# Mutating a minibinder against a Methylobacterium platani HTH crp-type domain-containing protein

Target sequence: MGRRSAGASVAHLFCELYLKLEVVGLARDHTYQLPLTQQDVGDARGLSNVHVNRVLRDLRESGLISWRRGGLEITDWQELAKLCDFDPTYLHLDRGAT

Starting binder sequence: HHEDVIRDVRAIFKKFFKSLRRIYGSKALREAMEAYFEEIIELFRIFLEEGAEDEGEDDEEEVDELIDEIAEMYRELKEEFLKENQ

Here is the predicted structure of the unmutated complex.
């Protein structure tokens, strides 16, 4: 039973957010601001900090993202997109496929 | 339960909006808040669903209801925050 992991879902979200922000000029160079902390998200009740930290640690240790003090960099776009089978074609973004 | 999550997320959104204002300035603030909206809500959905799955229950209706409230709260706080900064 294959299931999309939380890691793949978060990776997909980071790719989507980059493209949406880039279209409106708020992101470039695979880098954007995401001024939340892992502790903020993990401290909310119903959001286990163990799960949040595990997912983000796995992405960071795989060399796919860097998320420090509100800045997020996708350090290896091709591998992050591959991890989550990211295909922006279904989003029909104005920038088109590249 | 539910009330506690909403209270905690409310505080997170207030801090998030202050950061967006610092980063993008007042002129671009509404555009920034709107550009982040869907993905911020989805981020919380992913982690709420992960937490529910760990407890061994499929509480999709409960997560959906909570996410609807979180999304509405984002919209409300956005307008309140923009009003305060005029």

All structures and binding outcomes here are computational predictions, and none has been measured.

## Round 1: L20Y/D54L

Is L20Y/D54L a neutral change for binding? No, it is predicted to be detrimental, so the starting design stays. The binder's Tyr20 rests on target Pro35 as leucine does, gaining no new partner for its bulk. Leu54 still touches target His51 but cannot make aspartate's hydrogen bond. Either change could be responsible.

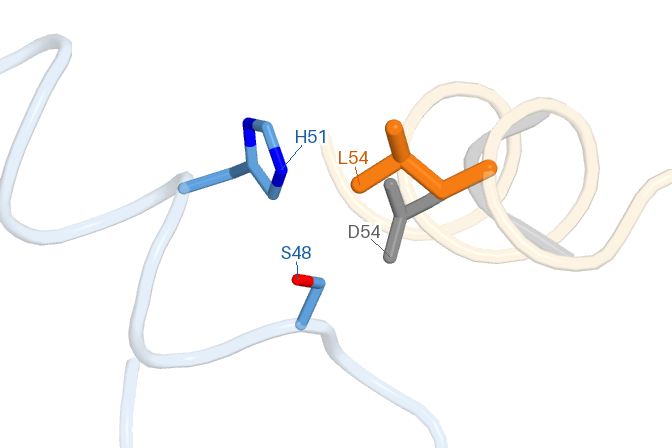
D54L beside target Ser48 and His51, with the old side chain gray, the new one orange and target residues blue. The close-ups each come from a single predicted structure, whose polar contacts are dashed; some don't hold up in repeat predictions, and the text doesn't count them.

## Round 2: I12M/D54G

Does I12M/D54G sacrifice binding strength? No, predicted strength is preserved, though with no gain the starting design remains. In the binder's first helix, Met12 trades contact with target Asp40 for the more hydrophobic Leu36 and Val41. Gly54 lets go of target His51 altogether. Unless methionine compensates, that hydrogen bond is dispensable, which casts suspicion on Tyr20 in round 1.

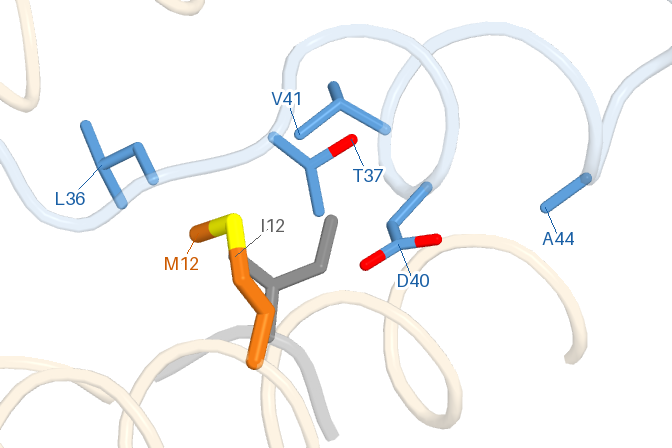
I12M with target Leu36, Asp40, Val41 and Ala44.

## Round 3: V5L/G51T

Does the binder bind better with V5L/G51T? Yes, in the model it does, and this becomes the best design so far. The binder's Val5 only grazes target Arg45 and Gly46, whereas Leu5 lies against Arg45 and the two backbones form a hydrogen bond. In the second helix, Gly51 hardly reaches the target, but Thr51 meets target Leu47 and hydrogen-bonds to the backbone of Ser48. Both mutations grip the same target loop, so either or both may supply the gain.

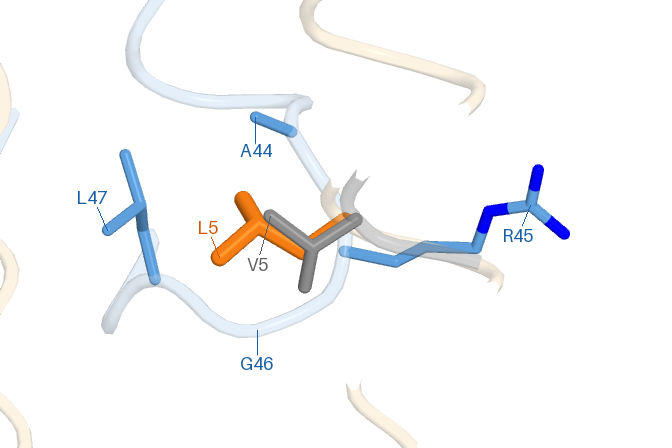
V5L with target Ala44, Arg45, Gly46 and Leu47.

## Round 4: D4E/E39Y

Is D4E/E39Y neutral for binding? Yes, it is predicted to be, and the round 3 design stays. The binder's Glu4 touches target Arg45 without aspartate's salt bridge. Tyr39 lies across target Leu13, Glu16, Leu17 and Lys20, removing a like-charge pairing with Glu16, but the salt bridges from binder positions 38 and 39 to Lys20 disappear. Gains and losses may cancel.

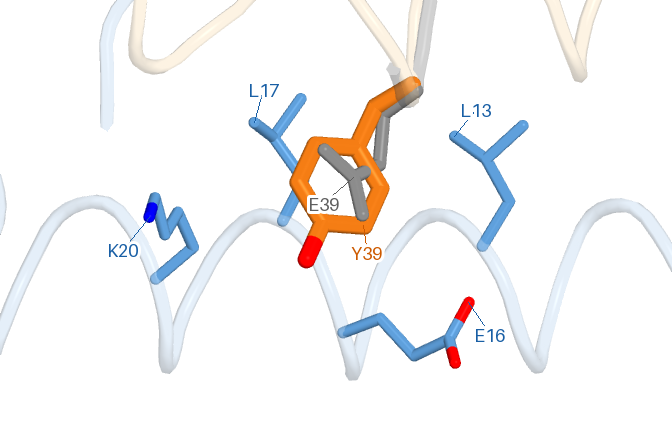
E39Y with target Leu13, Glu16, Leu17 and Lys20.

## Round 5: D8E/L20F

Does D8E/L20F cost binding strength? Yes, the model predicts a loss, and the pair is dropped. The binder's Glu8 keeps aspartate's hydrogen bond to the backbone of target Arg45 but loses the salt bridge, and Leu5's backbone bond goes too. Phe20 simply replaces leucine against target Pro35. The longer acid may fit the loop poorly, or a ring at position 20 may be unwelcome, as round 1 suggests.

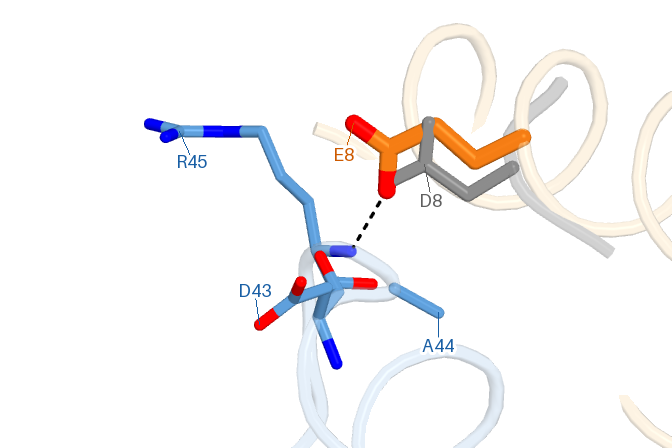
D8E with target Asp43, Ala44 and Arg45.

## Round 6: A32S/D54E

Does A32S/D54E improve binding? No, predicted binding is about the same, and neither mutation is kept. The binder's Ser32, like alanine, only brushes target Leu26. Glu54 preserves the hydrogen bond to target His51, so the interface changes little.

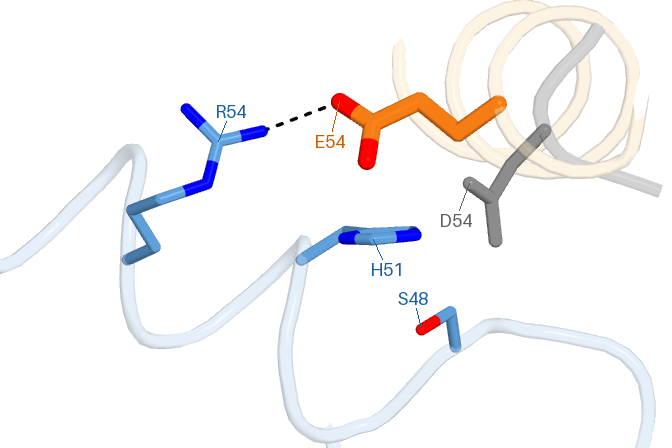
D54E with target Ser48, His51 and Arg54.

## Round 7: D4E/Y24F

Is D4E/Y24F a neutral change? Yes, the prediction is neutral, leaving the round 3 design in place. The binder's Glu4 again forfeits the salt bridge to target Arg45. Phe24 retains tyrosine's contact with target Leu26 and also reaches Gln33. Neither that salt bridge nor the hydroxyl at position 24 appears essential.

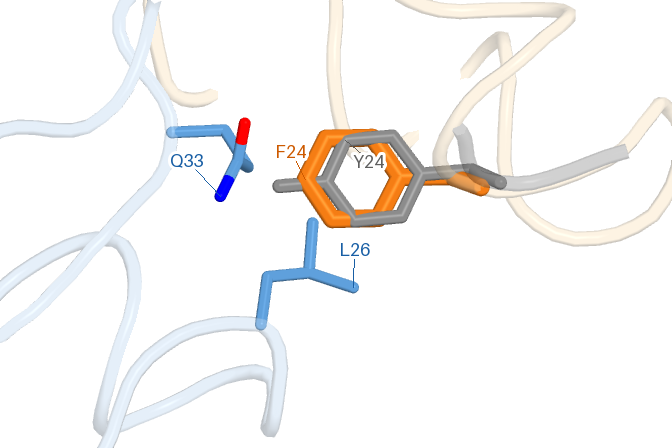
Y24F with target Leu26 and Gln33.

## Round 8: I40L/E50D

Does I40L/E50D weaken binding? No, computed strength holds steady, and the pair is not adopted. The binder's Leu40 settles against target Leu36, which isoleucine hardly reaches. Asp50 stays beside target Ala6 and adds a hydrogen bond to His51. Extra contacts evidently need not improve the prediction.

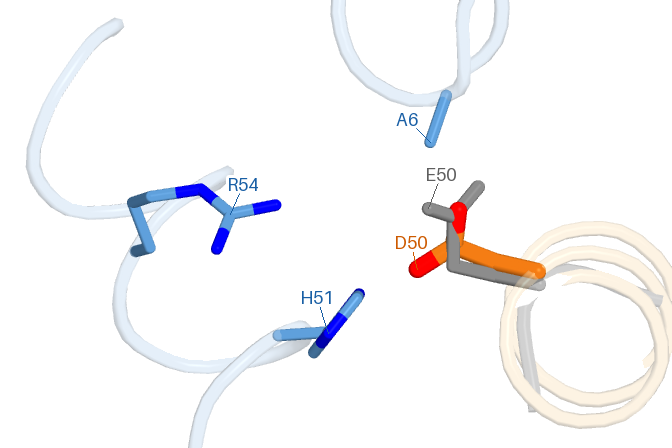
E50D with target Ala6, His51 and Arg54.

## Round 9: R7M/D8N

Does the binder do better with R7M/D8N? No, it is expected to bind worse, and both mutations are discarded. The binder's Met7 removes a positive charge near target Arg45, which ought to help. But uncharged Asn8 cannot form a salt bridge with Arg45, and hydrogen-bonds to the backbones of target Asp43 and Ala44 instead. The binder's Leu5 also loses its backbone bond. As in round 5, replacing Asp8 accompanies a looser hold on Arg45, a plausible cause.

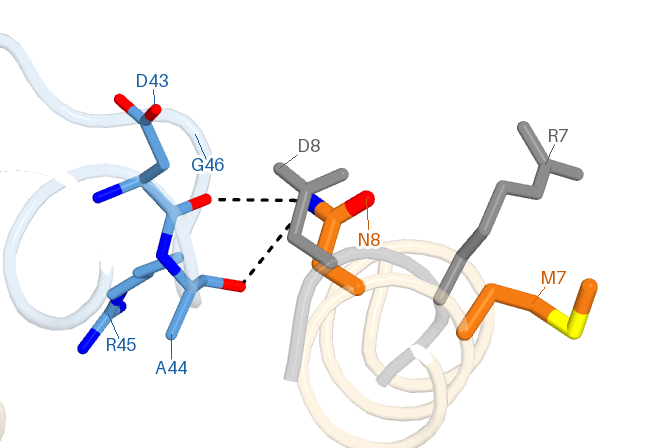
R7M/D8N with target Asp43, Ala44, Arg45 and Gly46.

## Round 10: D4T/Y36W

Is D4T/Y36W neutral for binding? No, it is predicted to be highly detrimental and is set aside. The binder's Tyr36, in the second helix, nestles among target Leu17, Leu21, Gln33 and Leu34 and hydrogen-bonds to the Gln33 backbone. The larger Trp36 keeps only Leu17 and Leu34. Thr4 loses the salt bridge to target Arg45, and the binder's Leu5 loses its backbone bond. Since that salt bridge seems expendable in rounds 4 and 7, tryptophan is the likelier cause.

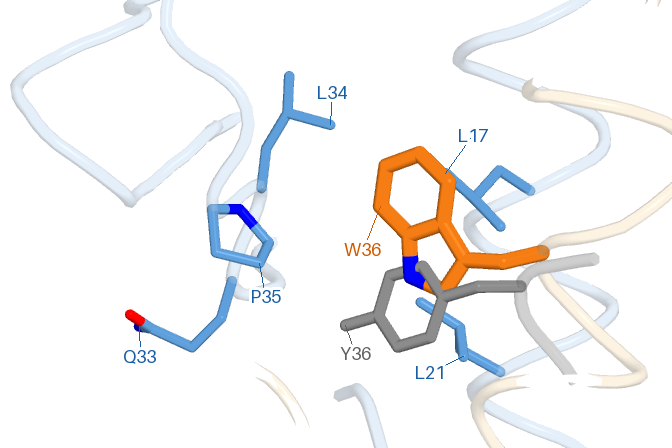
Y36W with target Leu17, Leu21, Gln33, Leu34 and Pro35.

## Round 11: F16Y/Y36F

Does F16Y/Y36F sacrifice binding strength? Yes, predicted strength falls sharply, so the pair is rejected. The binder's Tyr16 keeps phenylalanine's contacts with target Pro35 and Leu36. Phe36 still meets target Leu17, Leu21 and Leu34, but without a hydroxyl it loses Gln33 and the hydrogen bond. This points to Tyr36's hydroxyl as an anchor, although burying a new hydroxyl at position 16 could also be costly.

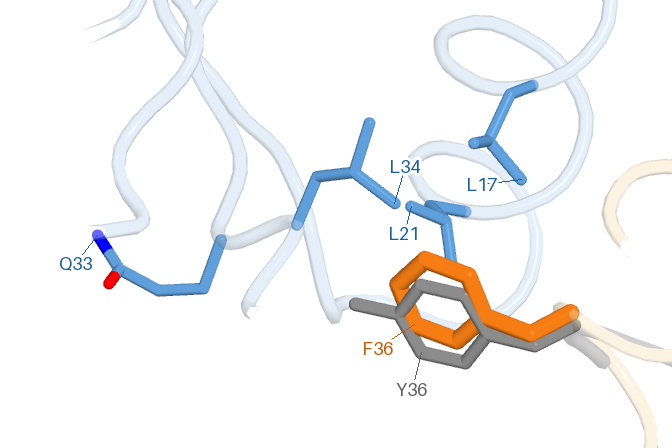
Y36F with target Leu17, Leu21, Gln33 and Leu34.

## Round 12: E31K/D54T

Is binding better with E31K/D54T? No, the model rates it about the same, and the round 3 design stays. The binder's Lys31 leans on target Val24 and hydrogen-bonds to its backbone, where glutamate makes only glancing contact. Thr54 maintains the hydrogen bond to target His51. The new bond may be too exposed to water to add much.

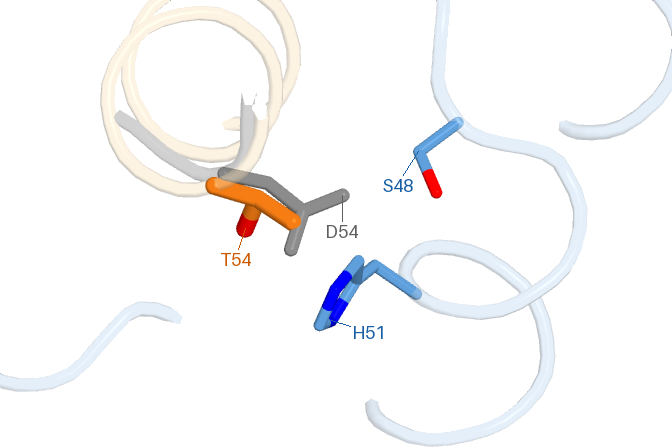
D54T with target Ser48 and His51.

## Round 13: I12H/Y36L

Does I12H/Y36L leave binding unchanged? No, predicted binding is far worse, and neither mutation is kept. The binder's His12 gains a hydrogen bond to target Asp40, but Leu36 reaches only target Leu17 and Leu21, abandoning Gln33 and Leu34. The binder's Leu5 also loses its backbone bond to target Arg45. A purely hydrophobic residue again seems a poor substitute for Tyr36, though histidine may share the blame.

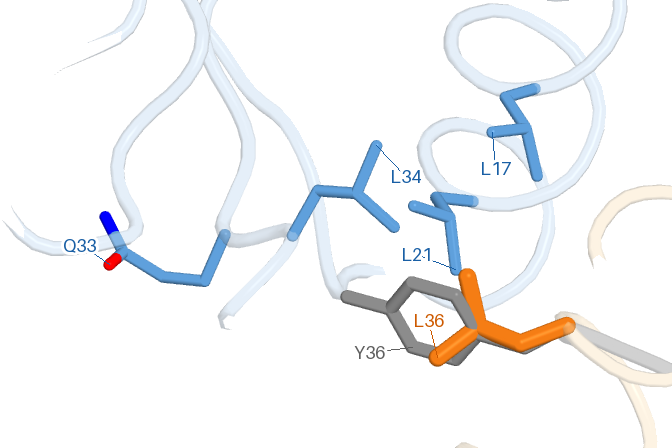
Y36L with target Leu17, Leu21, Gln33 and Leu34.

## Round 14: R7K/D54Q

Does R7K/D54Q give up binding strength? No, it is preserved in the model, and the best design so far is unchanged. The binder's Lys7 stays positive but scarcely meets target Arg45, while Gln54 keeps the hydrogen bond to target His51. Position 54 appears to accept a range of polar side chains.

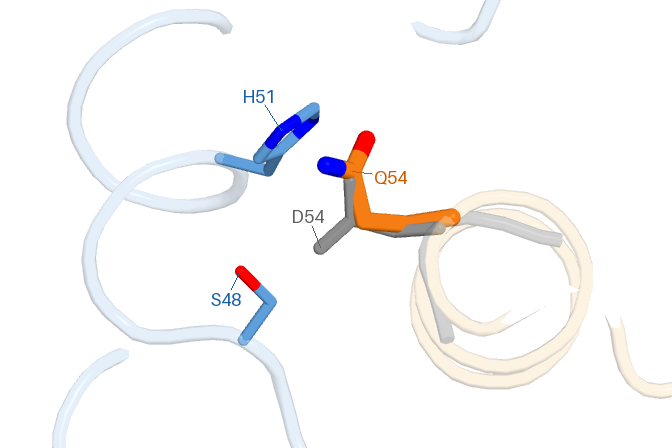
D54Q with target Ser48 and His51.

## Round 15: A32L/Y36G

Does the binder bind better with A32L/Y36G? No, it is predicted to bind much worse, and the pair is dropped. Gly36 has no side chain to fill tyrosine's site and makes no lasting target contact; glycine also tends to destabilize helices. The binder's Leu32 reaches target Leu21, apparently too little to compensate. The binder also loses Glu38's salt bridge to target Lys20 and Leu5's backbone bond to Arg45.

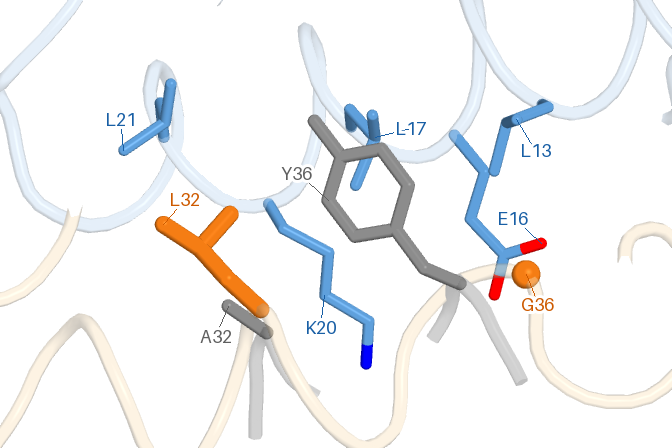
A32L/Y36G with target Leu13, Glu16, Leu17, Lys20 and Leu21, the old binder laid onto the new pose.

## Round 16: L5E/L20R

Is L5E/L20R a neutral change? No, the computed effect is strongly detrimental, so the round 3 design stays. The binder's Glu5 touches target Ala44 and gives up leucine's hold on Arg45. Arg20 leaves target Pro35 and only skims Gln33, and the whole binder shifts on the target. Both mutations put charge where leucine makes nonpolar contact, and their effects cannot be separated.

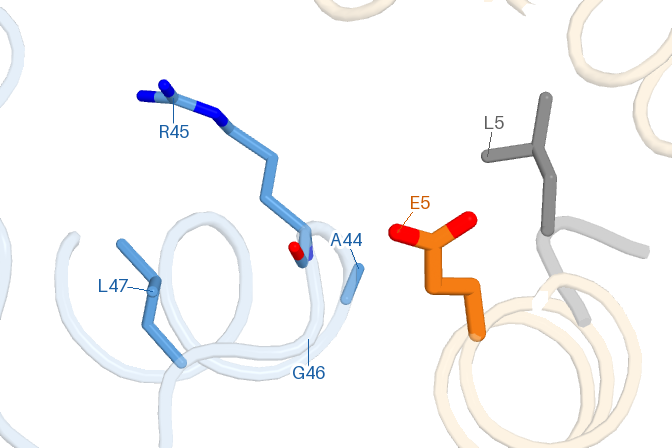
L5E with target Ala44, Arg45, Gly46 and Leu47.

## Round 17: I12K/E39P

Does I12K/E39P cost binding strength? Yes, a great deal in the model, and it is discarded. The binder's Lys12 gains a salt bridge to target Asp40, but Pro39 retains only target Leu17, losing Leu13 and Lys20. The binder's Leu5 loses its backbone bond as well. Tyrosine at position 39 is tolerated without the Lys20 salt bridge in round 4, so lost packing or proline's distortion of the helix is a better explanation. Lys12 may also contribute.

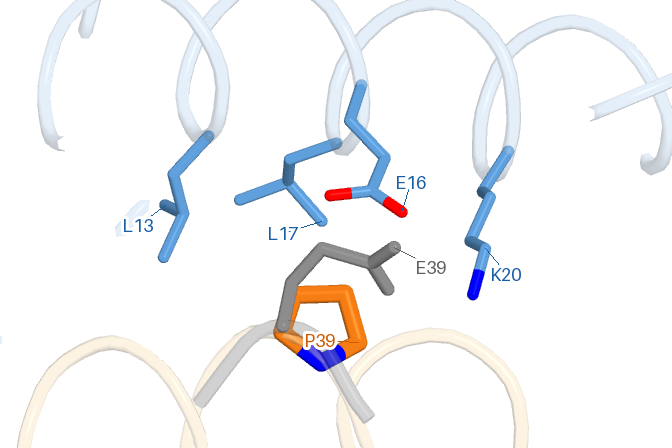
E39P with target Leu13, Glu16, Leu17 and Lys20.

## Round 18: E31V/E38K

Does E31V/E38K improve binding? No, the prediction is about the same, and the pair is not adopted. The binder's Val31 makes hydrophobic contact with target Val24, while Lys38 turns a salt bridge with target Lys20 into a like-charge pairing. Either these effects offset each other or neither position matters much.

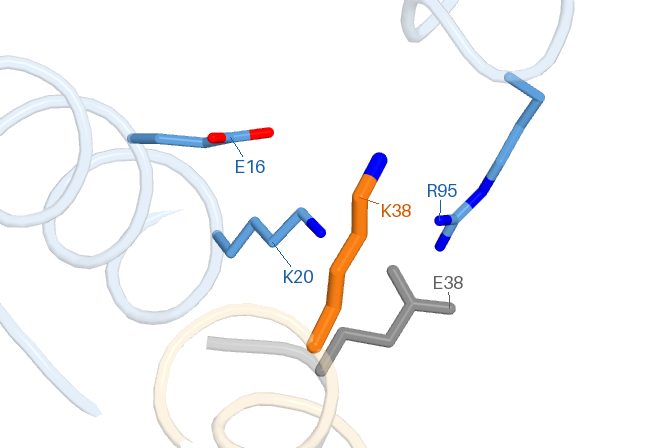
E38K with target Glu16, Lys20 and Arg95.

## Round 19: D58Y/Y74W

Is D58Y/Y74W neutral for binding? No, it is predicted to be beneficial and becomes the best design so far. In a binder loop, Asp58 has no stable target contact, whereas Tyr58 lies against target Gly46 and hydrogen-bonds to its backbone. Glycine leaves its backbone accessible, which suits a flat ring with a polar tip. Position 74, in the binder's third helix, has no lasting target contact before or after. Tyr58 is the likelier source of the gain, although Trp74 could act indirectly.

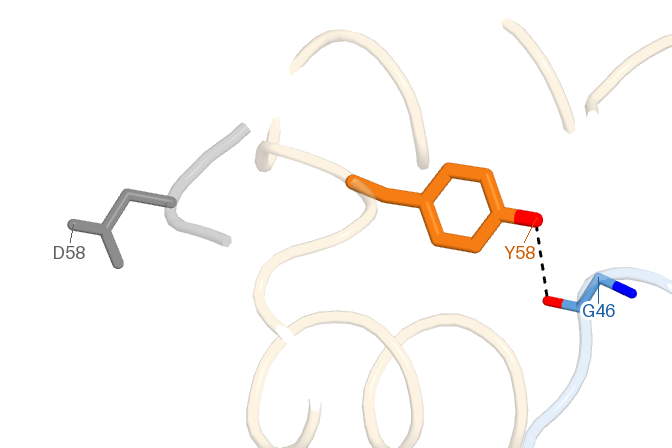
D58Y with target Gly46, the old binder laid onto the new pose.

## The final design

The best design overall carries V5L/G51T/D58Y/Y74W. It has a confidently modelled interface and is predicted to bind far better than the starting design.

Final binder sequence: HHEDLIRDVRAIFKKFFKSLRRIYGSKALREAMEAYFEEIIELFRIFLEETAEDEGEYDEEEVDELIDEIAEMWRELKEEFLKENQ

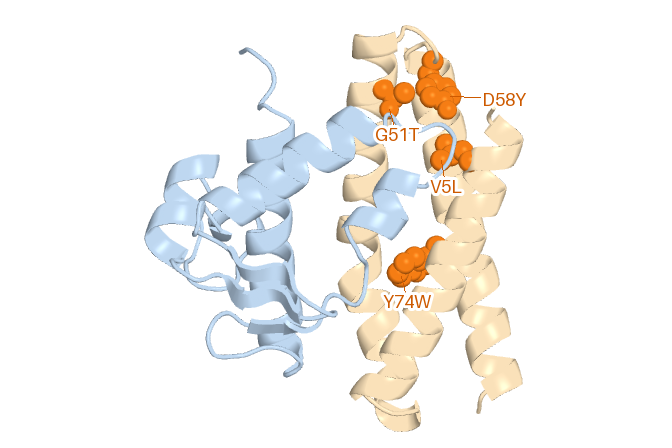
The final complex, with the target pale blue, the binder pale orange and side chains that differ from the start as orange spheres.

## What this target wants from a binder

The predictions favor tyrosine at binder position 36, with its ring among target Leu17, Leu21 and Leu34 and a hydrogen bond to the Gln33 backbone. Every replacement loses that bond and fares far worse, though each comes with a second mutation.

They also favor a close grip on the target loop from Ala44 to Ser48, where both improvements add backbone hydrogen bonds. The binder's Leu5 and short, acidic Asp8 hold Arg45, Thr51 engages Leu47 and Ser48, and Tyr58 covers Gly46. Hydrophobic binder residues complete the modelled interface: Phe16 and Leu20 against target Pro35, and the untested Leu43, Ile46 and Phe47 around target Val10.

Binder positions 4, 31, 38 and 54 appear permissive, and a new salt bridge or hydrogen bond does not by itself ensure a gain. With the caution that all mutations come in pairs, the predictions argue against replacing Tyr36 or Asp8, putting a ring or charge at position 20, adding charge at position 5, and placing proline at position 39.